# Fitting a nanobody to an acidic site on acyl carrier protein

How does a binder grip a surface where aspartates and glutamates crowd around oily side chains? Covering nonpolar groups is generally favorable, but taking water away from a charge has a cost. This is the problem posed by our target, an acyl carrier protein from Streptomyces.

Target sequence: MNQLTYTDLKALILACRSDLEELFESGDLSDTTFDEIDFDSLSRTELAEKINDSSGKEIPDDIVFEAATPRVLLEKVNAYLTGT

Starting nanobody (VHH): EVQLAESGGGLVEPGGSLRLSCAASGRTSGILRMGWGRQAPGKQRELVATIIGRSNINYVDSVKGRFTISRDNAKNTVYLQMNSLKPEDTAVYYCNALSRVGRGVVEDSWGQGTQVTVSS

This is the structural model for those sequences.
């Protein structure tokens, strides 16, 4: 069972959208919505695949597509990974 | 392509206040971050305040507590309220926008600048 850290999630997000590197350098994006950073459905799909690869589990797609912010996404993924 | 128009600069005594405005026009739907930079004589331009979305706001230490960035998203306008101004704040202030122009591609845009002079 692997839990993700925010650093892990940031790395996965940047693997999908390397153009966001400067935004992450500007500040903590944990509570910024994915819509505010133009994180489209293609990017969401790629992120879901990378989370599955990193964790070794099949995270329900609705967790990744419905989380509004990186903080909520991290929390929901880790809750799934720990069975809570 | 984003065009940025600044206003509100001027001459003010130490301890005074100014409010800068920046209107963005053109392809504004791709803007990810707006902000304010400044360039003092003989120095490099530096970002001093940024805003991402509605509330992700960051300042450099030298202006924290004195400057406030805010945004009117309905009009694509950002403001910089500058209080407790010091002579070292004297600079040309530039509006900045970081825009997504393609997948994996961002573009920095800067306005023409507005002079702020803080002098006793």

All structures and binding effects here are computed, not measured, and may be mistaken. Each design applies one or more swaps to the working design, the best nanobody so far. Numbering runs sequentially along each chain rather than by an antibody scheme, and CDR1, CDR2 and CDR3 are the nanobody's binding loops.

## Design 1: R54K

Q: What binding outcome is expected from R54K in CDR2?

A: Likely comparable to the starting design. Binder R54 hydrogen bonds to target E36 through its own backbone, and lysine does the same. A backbone bond need not depend on the side chain, which may explain the tolerance. R54 stays.

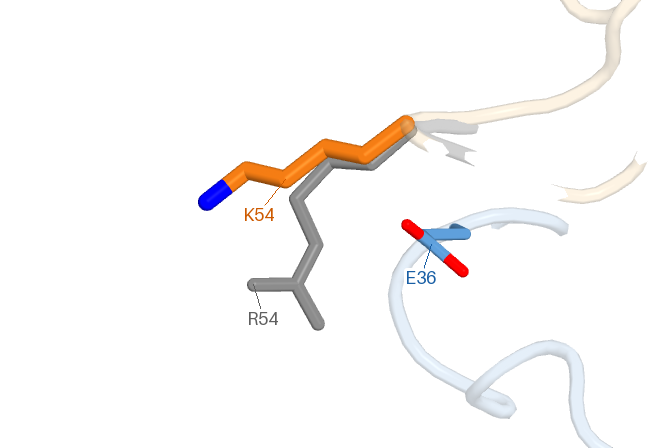
R54K beside target E36, with the old side chain gray, the new one orange and target residues blue. Throughout, dashed lines are the polar contacts of just the one model drawn; the description keeps to bonds found in a majority of the models.

## Design 2: N56L

Q: How does N56L in CDR2 change predicted affinity?

A: It probably lowers it sharply. Binder N56 hydrogen bonds to target T32 and the backbone of target D28, both in a loop. Leucine is similar in size, but its side chain cannot form such bonds, which may be why the nanobody no longer has a reliable placement. N56 stays.

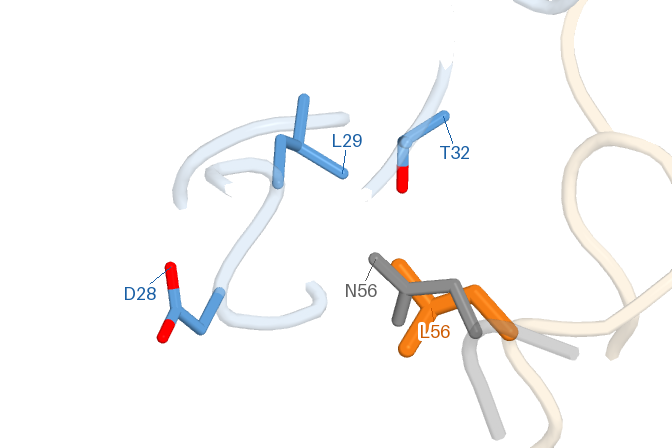
N56L with target D28, L29 and T32.

## Design 3: R33K

Q: Should R33K in CDR1 be considered a downgrade?

A: Yes, a large predicted downgrade. Binder R33 forms a salt bridge with target E22, whereas lysine leaves the binding arrangement uncertain. Positive charge alone seems insufficient: arginine's longer reach and flat, hydrogen-bonding tip may matter too. The swap is dropped.

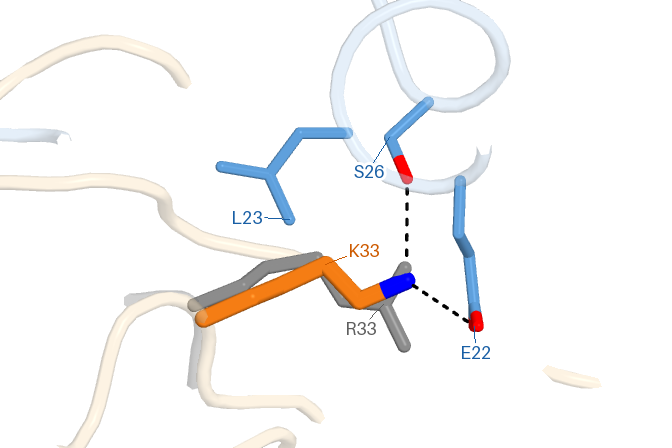
R33K with target E22, L23 and S26.

## Design 4: I52L and N56G

Q: What is expected when I52L and N56G are combined in CDR2?

A: Binding is likely much impaired. Binder I52 rests against target L23, and binder N56 bonds to target D28 and T32. Leucine shifts the side chain's branch point, glycine removes the amide, and no dependable complex emerges. The effects cannot be separated, and neither swap is kept.

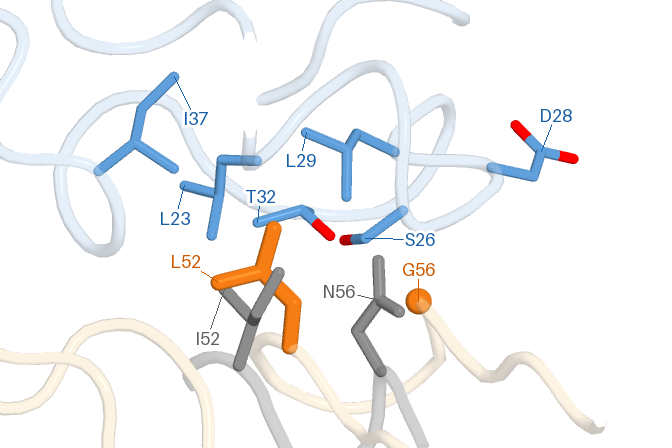
I52L and N56G with target residues including L23, D28 and T32.

## Design 5: D108N

Q: What does D108N in CDR3 do to predicted affinity?

A: It probably raises it. Binder D108 holds a negative charge near target E22. Asparagine keeps the shape, sheds the charge and hydrogen bonds to that glutamate, plausibly turning repulsion into attraction. Elsewhere, the salt bridge to target D40 passes from binder R100 to binder R103, and R100 stops leaning on target R17. D108N enters the working design.

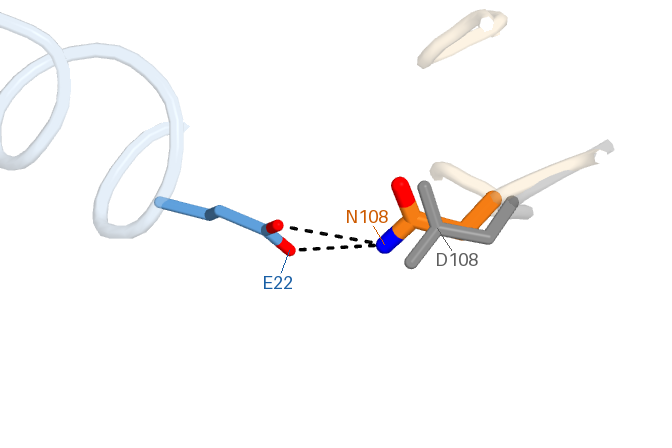
D108N with target E22.

## Design 6: L98K

Q: Is L98K in CDR3 a step down from the working design?

A: Yes, a steep one in the prediction. Binder L98 lies against target E22, but with lysine the nanobody cannot be placed with confidence. Although an acid is nearby, the new charge may lose water without reaching a suitable pairing geometry. L98 stays.

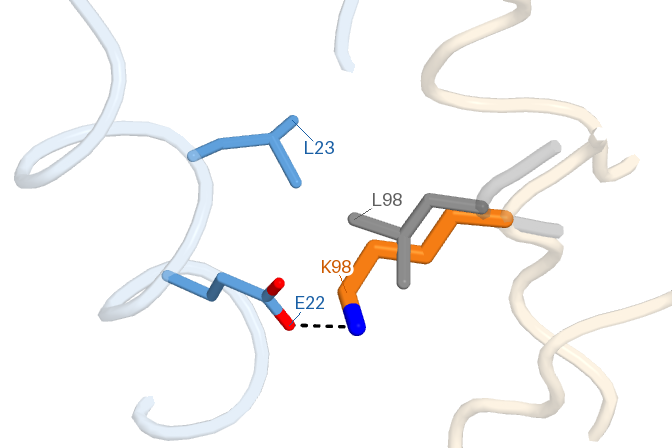
L98K with target E22 and L23.

## Design 7: L98V and R103H

Q: How is binding expected to fare with L98V and R103H in CDR3?

A: Likely impaired. The shorter valine contacts target L23 instead of E22. Histidine settles against target L42, giving up arginine's salt bridge to target D40 along with its closeness to the positive target R17. This design alone cannot assign the loss to either swap, and the pair is dropped.

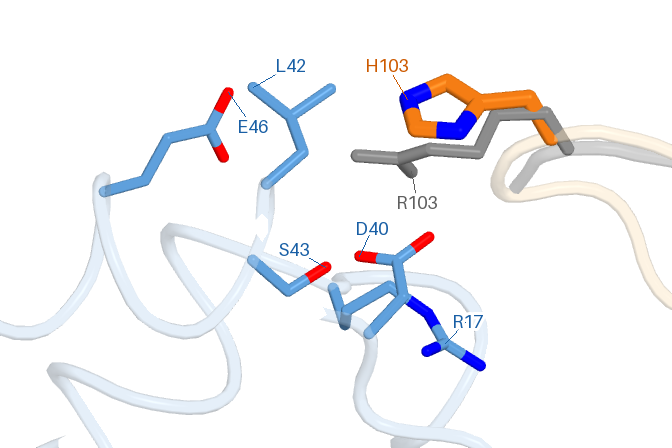
R103H with target residues including R17, D40 and L42.

## Design 8: N58T

Q: How does N58T in CDR2 affect modelled affinity?

A: It probably lowers it. Binder N58 hydrogen bonds to the backbone of target S26, while threonine only grazes that residue. Threonine is also polar, but its hydroxyl sits closer to the main chain and may not span the gap. N58 stays.

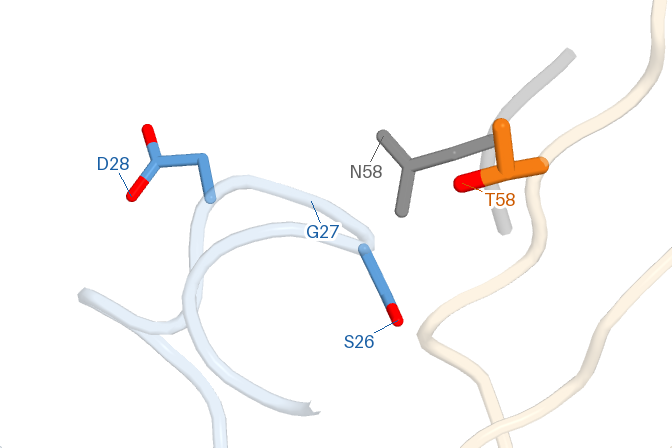
N58T with target S26, G27 and D28.

## Design 9: R103H

Q: Does R103H on its own count as a downgrade?

A: No, it is predicted to be essentially a lateral move. Binder R103 pairs with target D40 but also approaches the like charge of target R17, while histidine makes no lasting contact. Losing attraction and repulsion together may roughly cancel. This suggests that design 7 suffers from L98V or from the combination. The working design is unchanged.

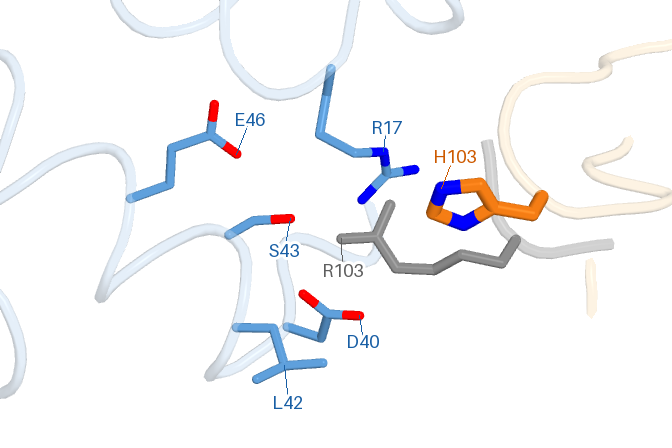
R103H with target R17, D40, L42, S43 and E46.

## Design 10: N56K

Q: What is the expected result of N56K in CDR2?

A: Binding is likely far weaker. Asparagine's hydrogen bonds to target D28 and T32 give way to an unresolved interface. Lysine might seem a natural partner for an aspartate, but the existing bond goes to that residue's backbone, and a long, charged side chain probably cannot reproduce the fit. N56 stays.

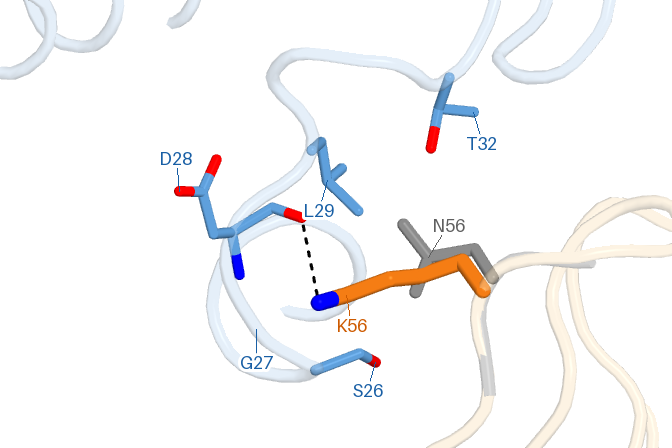
N56K with target residues including D28, L29 and T32.

## Design 11: G53F and N56S

Q: How do G53F and N56S in CDR2 change predicted affinity?

A: They probably lower it greatly. Binder G53 just brushes target E36, and binder N56 bonds to target D28 and T32. With both replaced, no trustworthy placement remains. A phenyl ring may crowd the loop, or serine may be too short to stand in for asparagine. Neither swap is isolated, and both are dropped.

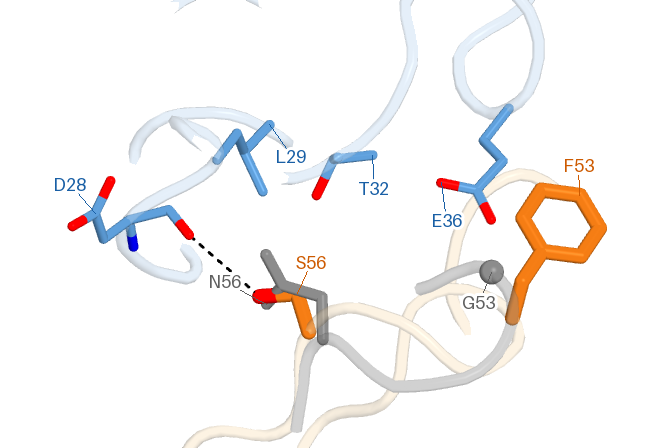
G53F and N56S with target D28, L29, T32 and E36.

## Design 12: N108R

Q: Should we regard N108R in CDR3 as a downgrade?

A: Yes, a predicted downgrade. The hydrogen bond from binder N108 to target E22 becomes a salt bridge, so the contacts alone do not explain the loss. Arginine's bulk or the cost of burying its charge may outweigh the pairing. The neutral amide fares better than either charged residue, and N108 stays.

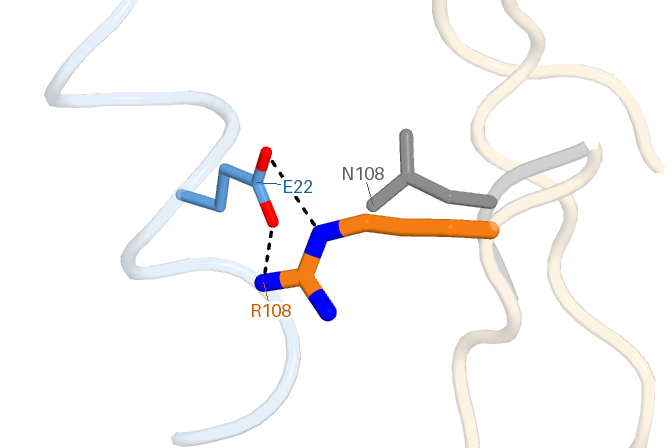
N108R with target E22.

## Design 13: R103H and G104N

Q: What binding outcome is expected from R103H with G104N in CDR3?

A: Likely improved. Binder G104 only skims target D19, whereas asparagine lies against target R17 and hydrogen bonds to the backbone of target S18. Histidine trades arginine's bridge to target D40 and its like-charge approach to R17 for faint contacts nearby. Binder R100 regains its packing with target R17 and its salt bridge to D40.

Since R103H alone changes little, the gain probably comes from G104N, at least when histidine is its neighbor. Both swaps join the working design.

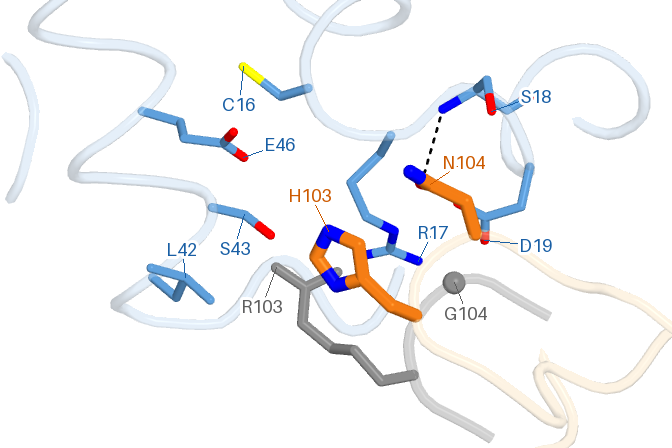
R103H and G104N with target residues including R17, S18 and D19.

## Design 14: L98V

Q: How does L98V alone now affect computed affinity?

A: It probably leaves it about the same. Binder L98 contacts target E22 and L23, and valine keeps only L23. In possible compensation, binder R33 gains a hydrogen bond to the backbone of target E22 and packing against target L23 and S26. The contrast with design 7, which lacks binder N104, suggests that valine's cost depends on the rest of CDR3. L98 stays.

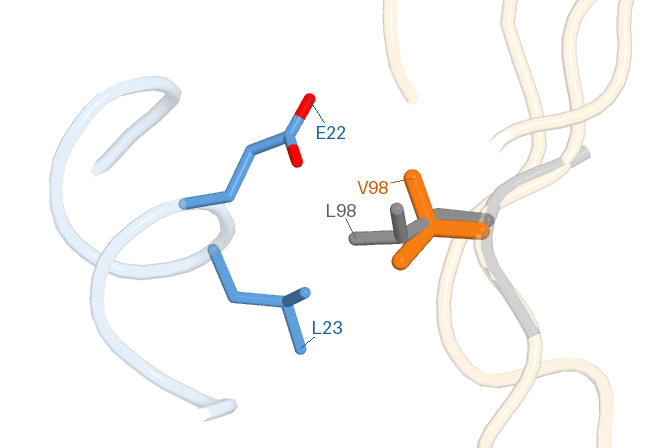
L98V with target E22 and L23.

## Design 15: N56D and N104L

Q: Is pairing N56D in CDR2 with N104L in CDR3 a step backward?

A: Yes, a large one is predicted. Binder N56 bonds to target D28 and T32, and binder N104 engages target R17 and S18. Without them, the complex is poorly defined. Aspartate brings negative charge toward an acidic loop, and leucine's side chain cannot hydrogen bond. Either could be responsible, and neither is kept.

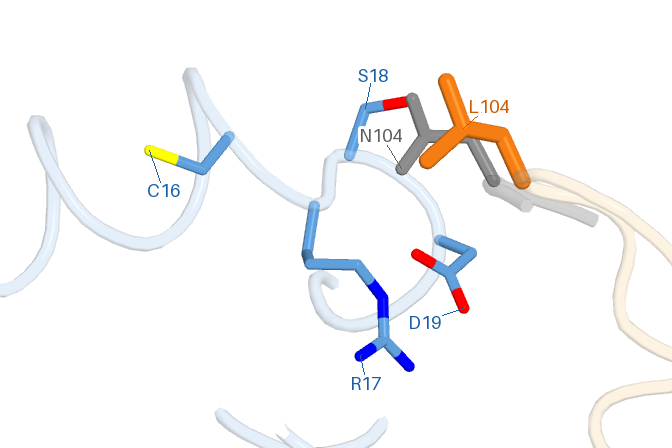
N104L with target C16, R17, S18 and D19.

## Design 16: L32F

Q: What is expected of L32F in CDR1?

A: Binding is likely severely impaired. Binder L32 nestles against target L23 and I37, but phenylalanine yields no convincing bound arrangement. Both side chains are hydrophobic, so the trouble is probably the size and shape of the rigid ring. L32 stays.

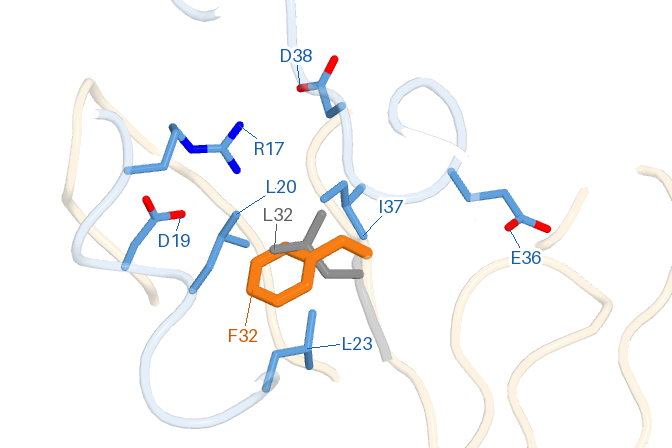
L32F with target residues including L20, L23 and I37.

## Design 17: T50N

Q: How does T50N in CDR2 change predicted affinity?

A: It probably raises it. Threonine and asparagine both make only glancing contact with target S26, which does not explain the gain. The differences appear elsewhere: binder R33 meets target L23, binder I52 reaches target L29, and binder R54 adds a salt bridge to target E36. The swap may help its neighbors settle against the target. T50N is kept.

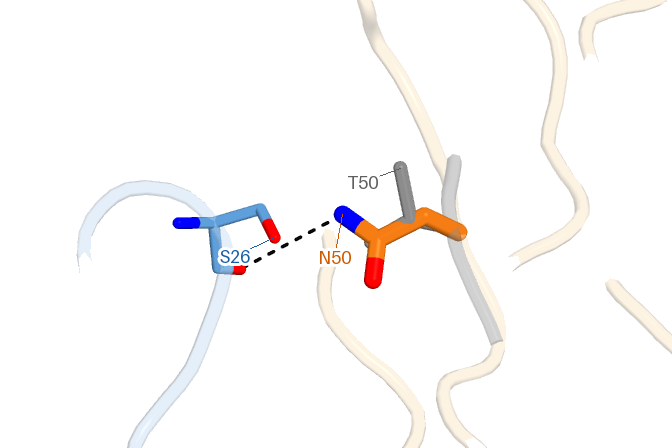
T50N with target S26.

## The resulting nanobody

Design 17 is the best overall, carrying T50N, R103H, G104N and D108N. It is predicted to bind far better than the starting nanobody, and its interface is modelled with confidence.

Final sequence: EVQLAESGGGLVEPGGSLRLSCAASGRTSGILRMGWGRQAPGKQRELVANIIGRSNINYVDSVKGRFTISRDNAKNTVYLQMNSLKPEDTAVYYCNALSRVGHNVVENSWGQGTQVTVSS

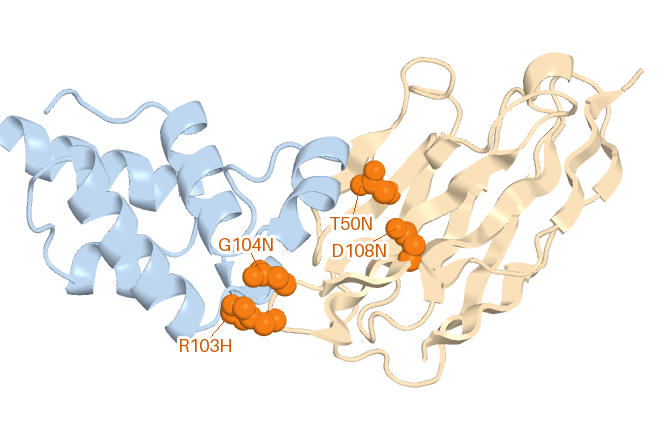
The whole final complex, with the target pale blue, the binder pale orange and the side chains that differ from the start as orange spheres.

## What this target wants from a binder

The predictions favor aliphatic side chains over the target's L23, L29 and I37 patch, supplied by binder L32, I52 and L98. An aromatic ring at binder position 32 or a lysine at 98 is strongly disfavored, while valine at 98 is tolerated in only one of the settings tried.

Around that patch, they favor neutral amides that can hydrogen bond, often to the target's backbone. Binder N56 serves target D28 and T32, binder N58 serves target S26, and binder N104 serves target S18. Every design that replaces N56 fares far worse, although only leucine and lysine are tested alone. Binder N50 appears to help indirectly.

Charge is favored in particular places. Target E22 is best met by arginine at binder position 33 and asparagine at 108. Binder R100 pairs with target D38 and D40, though no swap tests its importance. Binder positions 54 and 103 are more forgiving, accepting lysine and histidine respectively. The predictions argue against leaving an acid at position 108, and also against adding lysine or arginine simply because a target acid is near.